# Reading a nanobody interface with an OmdA domain containing protein

The target is an OmdA domain containing protein: MASDALPTVEFTNARELRMWLEKHHTNSSGLWIRIFKKNAGIPSVTFEEVLDEGLCFGWSESMRRGYDKVSYLQRFTPRKSPGTQSARNLARAKALTDEGKMKPAGLSALGLK

The starting nanobody, numbered sequentially like the target: QWQLVESGGGLVQAGGSLRLSCTASGFDFSFKMMGWYRQTAGNEREWVAFISPDGKTRYADSVKGRFTISRDNAKNTVYLQMNSLKPEDTAVYYCATRPKVIQDRASWGQGTPVTVSS

In silico complex, binder last:
């Protein structure tokens, strides 16, 4: 039983998620992100944005869980180990670096720093 | 500490109307996405409506055309005008801002109960 159950958080967009990560990426063990489906008509951070912010801060997505007809939960936690990095992730990290979005924590998680 | 305080709920007959209010204190909500949720006994809170800082609105399908969300940033207040009420709208109504931590009872107000009789 997880007595330290992860909080479930709704973010309007990638900027809100980034602001949360800037405050918490080194002192949180994770969260469930409630992501609203595109057809729900409600502003929501997207799965693709979660992936990008994960690369930037050294966090990764994993389990997905149903929630209701219009949303699902995405588990999002600090990456525990660098592991083998895909060419896609390394290429995306390079693009995010060029955009000025990469953080030292993300580079470290990829084994690049 | 910031607070959100809901008011305006009550008992109303089906087909009737109510206007809910939610006033924020302890923070400037003029730059925040604001919204309404509702909860029936034994169920999870469900989203009802959102309004962006610049006034763009979104509604759950179940209330579209009947409910209108609006905001008055000068008063730190968001409103929910509920028309053509149905018994299925019976719930405790909560307002919220984002980012929203769903399990944190401290981040929800006490709510305002709405009962729609048939």
């Amino acid at each position: 039983m997880a007595s330290d159950a992860l909080p479930t958080v709704e973010f309007t967009n990638a900027r809100e998620l980034r602001m949360w990560l800037e405050k918490h990426h080194t002192n949180s063990s994770g969260l469930w992100i409630r992501i609203f489906k595109k057809n729900a008509g409600i502003p929501s951070v997207t799965f693709e944005e979660v992936l990008d912010e994960g690369l930037c801060f050294g966090w990764s997505e994993s389990m997905r869980r149903g929630y209701d007809k219009v949303s699902y939960l995405q588990r999002f936690t600090p990456r525990k180990s660098p592991g083998t990095q895909s060419a896609r992730n390394l290429a995306r990290a390079k693009a995010l670096t060029d955009e000025g979005k990469m953080k030292p924590a993300g580079l470290s998680a990829l084994g690049l720093k | 500490q910031w607070q959100l305080v809901e008011s305006g709920g009550g008992l109303v007959q089906a087909g009737g109307s109510l206007r809910l209010s939610c006033t924020a204190s302890g923070f400037d909500f003029s730059f925040k996405m604001m919204g309404w949720y509702r909860q029936t006994a034994g169920n999870e809170r469900e989203w009802v409506a959102f309004i962006s800082p610049d006034g763009k609105t979104r509604y759950a399908d179940s209330v579209k055309g009947r409910f209108t969300i609006s905001r008055d940033n000068a008063k730190n207040t968001v409103y929910l005008q509920m028309n053509s009420l149905k018994p299925e709208d019976t719930a405790v109504y909560y307002c919220a801002t984002r980012p929203k931590v769903i399990q944190d009872r401290a981040s929800w107000g006490q709510g305002t109960p709405v009962t729609v009789s048939s």

Every structure and binding outcome here comes from prediction rather than measurement.

## Around target Pro43 and Glu10

Binder Arg58, in CDR2, rests against target Pro43. Is it true that changing arginine 58 to tyrosine leaves binding unaffected?

Result: No, predicted binding rises, and this variant becomes the running best. Tyr58 meets the same proline, and its aromatic face probably suits that ring better than a flexible, charged chain does.

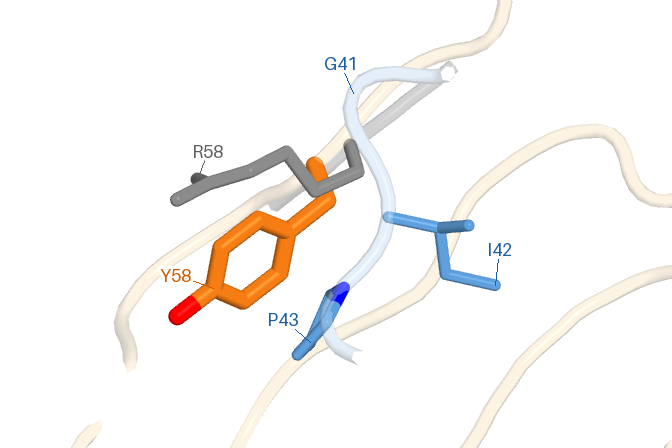
Arginine 58 to tyrosine near target Ile42 and Pro43, with the old side chain gray, the new one orange and target residues blue. Each close-up shows one of several predicted models, with close polar atoms joined by dashes; the text goes by what most predictions agree on, which may be fewer bonds.

Binder Met33 touches target Pro43, binder Tyr59 has no steady partner, and binder Lys100 shares a backbone hydrogen bond with target Glu10. Methionine 33 to serine, tyrosine 59 to glutamine and lysine 100 to valine: keep or toss?

Result: Keep; modelled binding improves, giving a new running best. Val100 retains the bond and also lies against target Glu10, Ser33 grazes target Thr12, and Gln59 finds no partner. This variant alone cannot assign the credit.

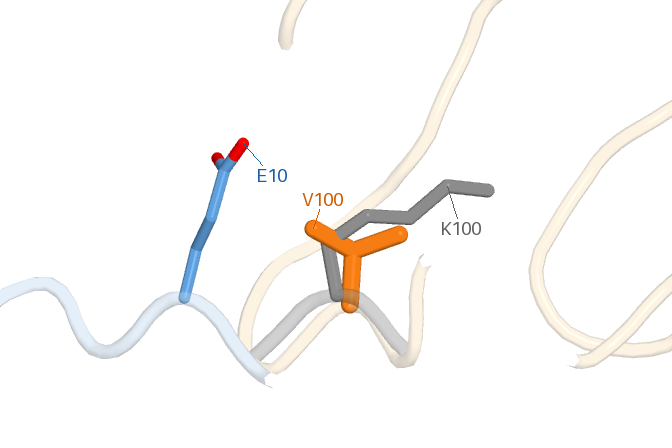
Lysine 100 to valine beside target Glu10.

## CDR3 along the target's N-terminal stretch

Binder Pro99 touches target Phe11 and Glu16, Val100 pairs with target Glu10, and Gln103 hydrogen-bonds to target Thr8. What happens to affinity with proline 99 to arginine, valine 100 to histidine and glutamine 103 to isoleucine?

Result: Predicted affinity falls sharply. The binder shifts, Arg99 only brushes target Glu10, and the other two new residues make no steady contact. Framework Tyr37 and Glu44 also lose their hydrogen bonds to the target, suggesting that CDR3 positions the whole binder.

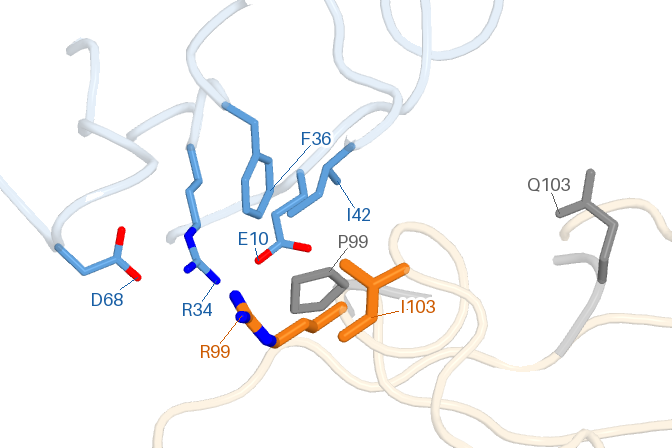
Proline 99 to arginine and glutamine 103 to isoleucine near target Glu10, Arg34 and Phe36, with the old binder laid onto the new pose.

Binder Val100 both bonds to and leans on target Glu10. How would you characterise the outcome of valine 100 to lysine alone?

Result: Impaired binding is predicted. Lys100 makes both contacts too, though binder Phe50 leaves target Pro43. Valine's branched side chain may better favor the extended backbone this pairing needs.

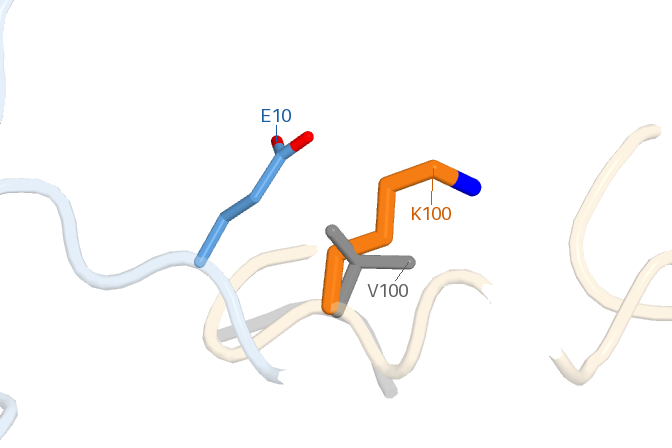
Valine 100 to lysine beside target Glu10.

Binder Arg98 forms a salt bridge with target Glu10, Ile102 pairs with the backbone of target Thr8, and Ser33 grazes target Thr12. Is binding indifferent to serine 33 to threonine, arginine 98 to glycine and isoleucine 102 to histidine?

Result: No, computed binding drops steeply, and no reliable placement emerges. Losing the salt bridge is a plausible cause, but it is not isolated.

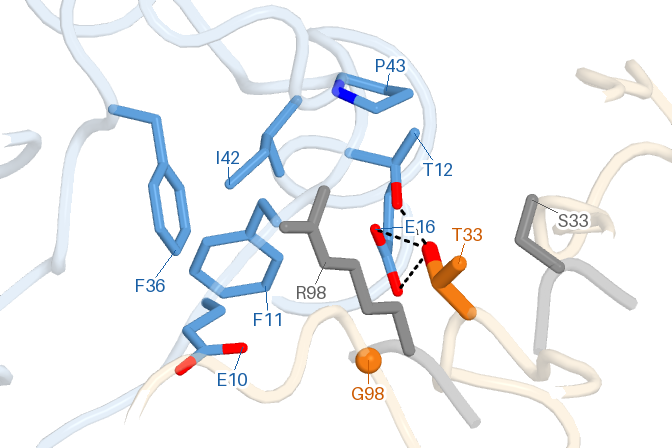
Arginine 98 to glycine and serine 33 to threonine near target Glu10, Thr12 and Pro43.

Binder Gln103 touches target Pro7 and hydrogen-bonds to both the backbone and side chain of target Thr8. Glutamine 103 to leucine: keep or toss?

Result: Toss; predicted binding worsens. Leu103 still touches target Thr8, but its nonpolar side chain can make neither bond, which likely explains the loss.

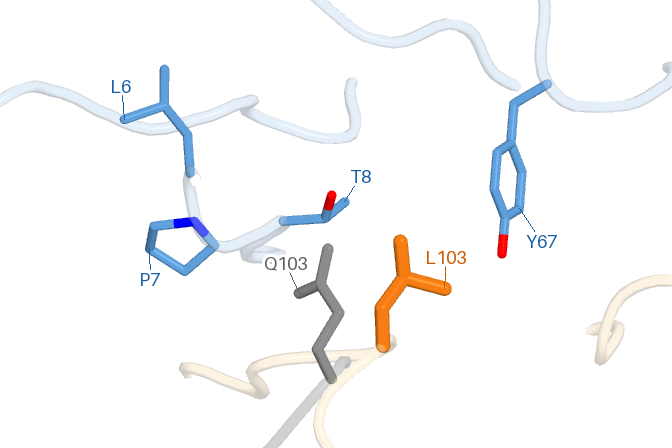
Glutamine 103 to leucine near target Pro7 and Thr8.

## CDR1 beside target Thr12 and Pro43

Binder Phe31 has no steady partner, and Ser33 only skims target Thr12. What happens to affinity with phenylalanine 31 to serine and serine 33 to methionine?

Result: Predicted affinity rises, and both changes enter the running best. Met33 reaches target Pro43 as binder Phe50 gives up that contact. The longer side chain may cover the proline better, though Ser31 could also contribute.

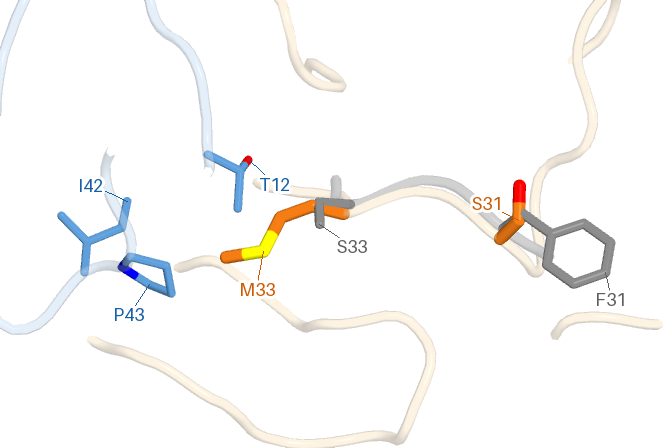
Serine 33 to methionine and phenylalanine 31 to serine, with target Thr12, Ile42 and Pro43.

## CDR3 around target Glu10 and Thr8

Besides its salt bridge, binder Arg98 touches target Thr12 and Ile42 and bonds to the backbone of target Pro43; Val100 lies against target Glu10. How would you characterise arginine 98 to tyrosine with valine 100 to tyrosine?

Result: Modelled binding is greatly impaired. Tyr100 preserves valine's contacts, but Tyr98 touches only target Thr12. A neutral ring probably cannot replace arginine's link between two target loops.

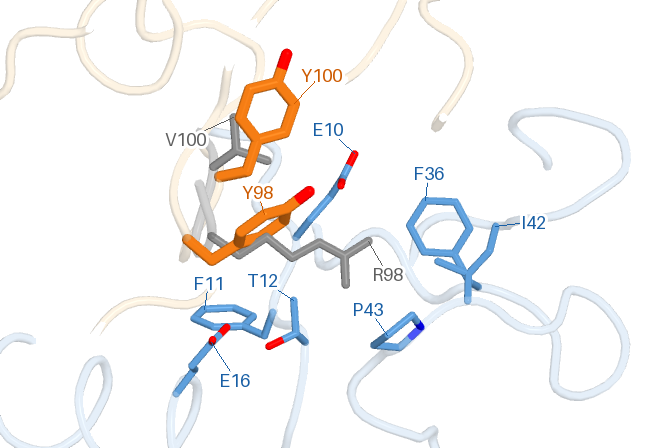
Arginine 98 and valine 100, each to tyrosine, near target Glu10, Thr12 and Pro43.

Binder Met33, Val100 and Gln103 meet target Pro43, Glu10 and Thr8, respectively. Would methionine 33 to phenylalanine, valine 100 to phenylalanine and glutamine 103 to leucine leave binding unaffected?

Result: No, a large drop is predicted. Phe33 adds contact with target Thr12 and Phe100 holds target Glu10, but Leu103 lacks glutamine's hydrogen bonds. Extra nonpolar bulk apparently does not compensate.

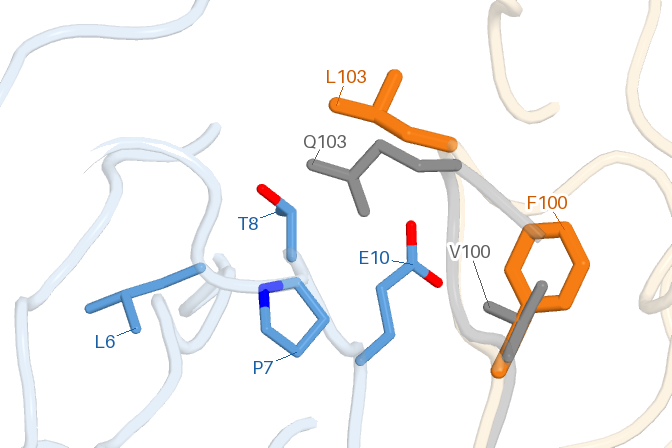
Valine 100 to phenylalanine and glutamine 103 to leucine near target Thr8 and Glu10.

With Ser31 and Met33 in place, binder Val100 still rests on target Glu10. Valine 100 to lysine in this setting: keep or toss?

Result: Toss; computed binding is far worse. Lys100 retains only the backbone bond, while binder Val101 loses target Val9 and binder Trp47 loses target Phe36. No salt bridge forms with the lysine, so shape seems to matter more than charge here.

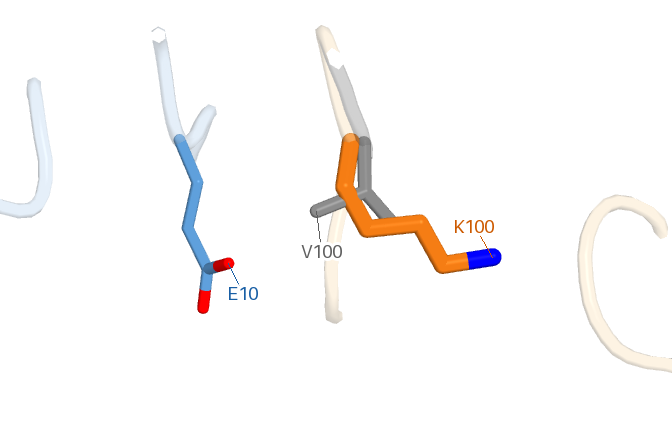
Valine 100 to lysine next to target Glu10.

Binder Pro99 sits against target Phe11 and Glu16, while binder Val100 and Ile102 pair with the target's backbone. What happens to affinity with proline 99 to arginine, valine 100 to histidine and isoleucine 102 to glutamate?

Result: Expected affinity falls a long way, and the binder cannot be placed with confidence. Three polar replacements may unsettle this nonpolar stretch, but there are no contacts to confirm it.

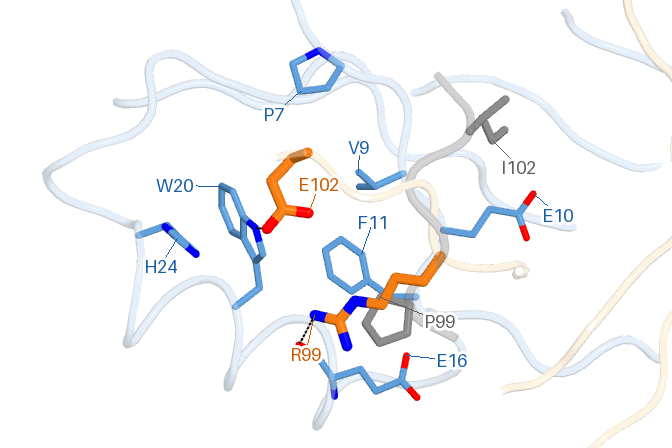
Proline 99 to arginine and isoleucine 102 to glutamate near target Val9, Phe11 and Glu16.

Binder Arg98 links target Glu10 to target Pro43, and Val100 flanks that glutamate. How would you characterise arginine 98 to lysine with valine 100 to glycine?

Result: Severely impaired binding is predicted. Lys98 keeps the salt bridge but misses target Ile42 and Pro43, and Gly100 keeps only its backbone bond. Lysine's smaller bonding group, glycine's flexibility or both could be responsible.

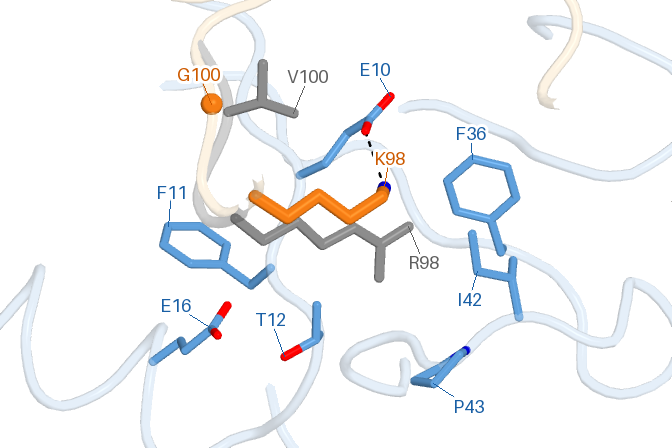
Arginine 98 to lysine and valine 100 to glycine near target Glu10, Ile42 and Pro43.

Binder Pro99, Val100 and Gln103 line target Phe11, Glu10 and Thr8. Is it true that proline 99 to glycine, valine 100 to phenylalanine and glutamine 103 to leucine make no difference?

Result: No, modelled binding drops heavily. Gly99 takes over the backbone bond to target Glu10, Phe100 merely brushes target Thr8 and Val9, and Leu103 touches target Thr8 without bonding. The loop appears to slip without its rigid proline.

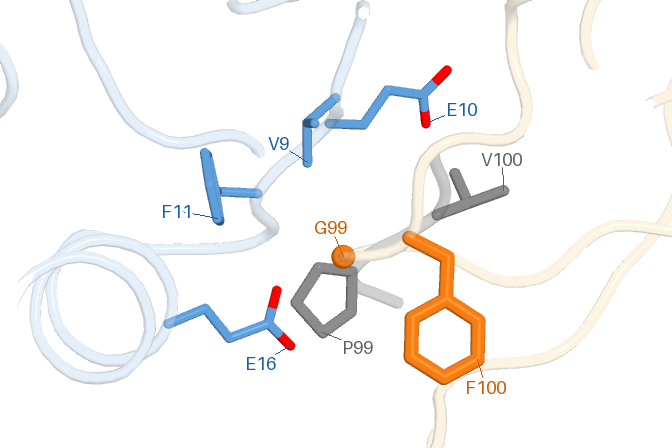
Proline 99 to glycine and valine 100 to phenylalanine near target Val9, Glu10 and Phe11.

In the running best, Gln103 still hydrogen-bonds to target Thr8. Glutamine 103 to leucine by itself: keep or toss?

Result: Toss; predicted binding weakens. Leu103 simply rests on the threonine. Binder Ile102 gains contact with target Glu10 and Tyr67, seemingly too little to replace the bonds.

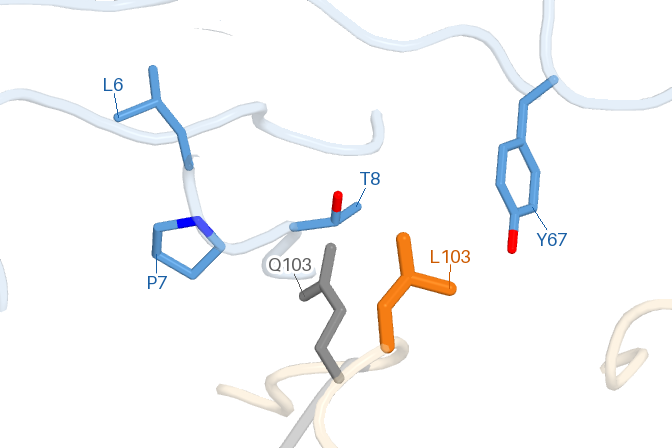
Glutamine 103 to leucine, with target Pro7, Thr8 and Tyr67.

Binder Arg98, Pro99 and Val100 together cover target Glu10 through Thr12. What happens to affinity with arginine 98 to histidine, proline 99 to alanine and valine 100 to serine?

Result: Computed affinity falls sharply, with no dependable bound arrangement. Giving up charge, rigidity and branching together probably removes the loop's grip.

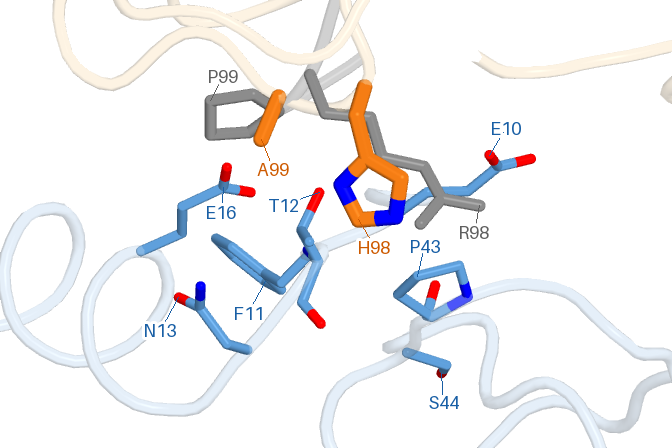
Arginine 98 to histidine and proline 99 to alanine near target Glu10 and Phe11, with the variant laid onto the running best's pose.

Binder Val100 sits alongside target Glu10, backbone bonded to backbone. How would you characterise valine 100 to tyrosine alone?

Result: Impaired binding is expected. Tyr100 keeps valine's contacts, while binder Met33 gains target Thr12 and binder Trp47 loses target Phe36. The contacts explain little, though a preference for a compact, branched residue would fit.

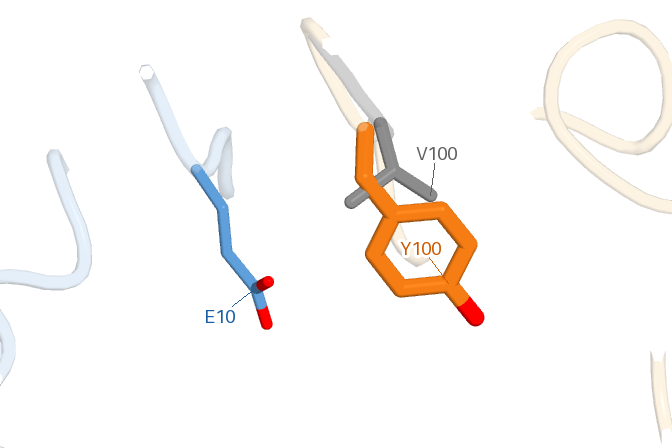
Valine 100 to tyrosine beside target Glu10.

Binder Arg98 holds the side chain of target Glu10, and Val100 holds its backbone. Would arginine 98 to asparagine with valine 100 to asparagine leave binding unaffected?

Result: No, predicted binding drops greatly, and the binder's position becomes uncertain. Short, neutral asparagine cannot form the salt bridge, although either change may contribute.

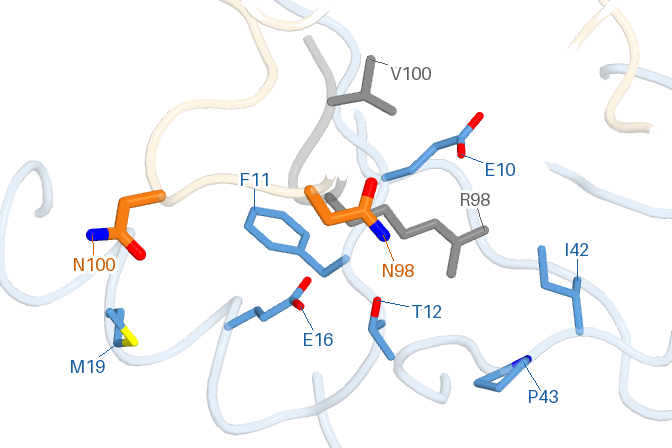
Arginine 98 and valine 100, each to asparagine, near target Glu10 and Pro43, with the variant laid onto the running best's pose.

## The interface as a whole

The best design overall carries phenylalanine 31 to serine, arginine 58 to tyrosine, tyrosine 59 to glutamine and lysine 100 to valine. It is predicted to bind far better than the start, with moderate confidence in its interface.

Its sequence: QWQLVESGGGLVQAGGSLRLSCTASGFDFSSKMMGWYRQTAGNEREWVAFISPDGKTYQADSVKGRFTISRDNAKNTVYLQMNSLKPEDTAVYYCATRPVVIQDRASWGQGTPVTVSS

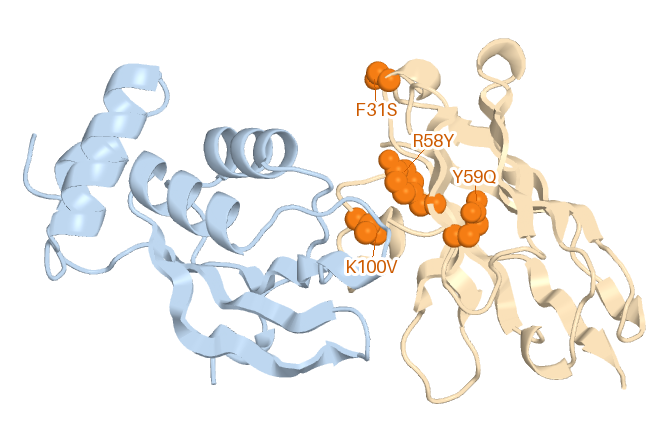
The final complex, with the target pale blue, the binder pale orange and side chains that differ from the start as orange spheres.

What does this target want from a binder? The predictions favor a CDR3 that pairs its backbone with target Glu10 and Thr8 through binder Val100 and Ile102. Single changes support compact valine at 100, hydrogen-bonding glutamine at 103 and, in CDR2, aromatic tyrosine at 58 against target Pro43.

They also favor charged, long-reaching Arg98, rigid Pro99 and nonpolar Ile102 and Met33 in the binder, although these are only ever changed alongside other residues. Framework Tyr37 and Glu44 add hydrogen bonds, and framework Trp47 covers target Phe36 and Ile42. The predictions argue against lysine or tyrosine at 100, leucine at 103, and replacing several of CDR3's contact residues at once.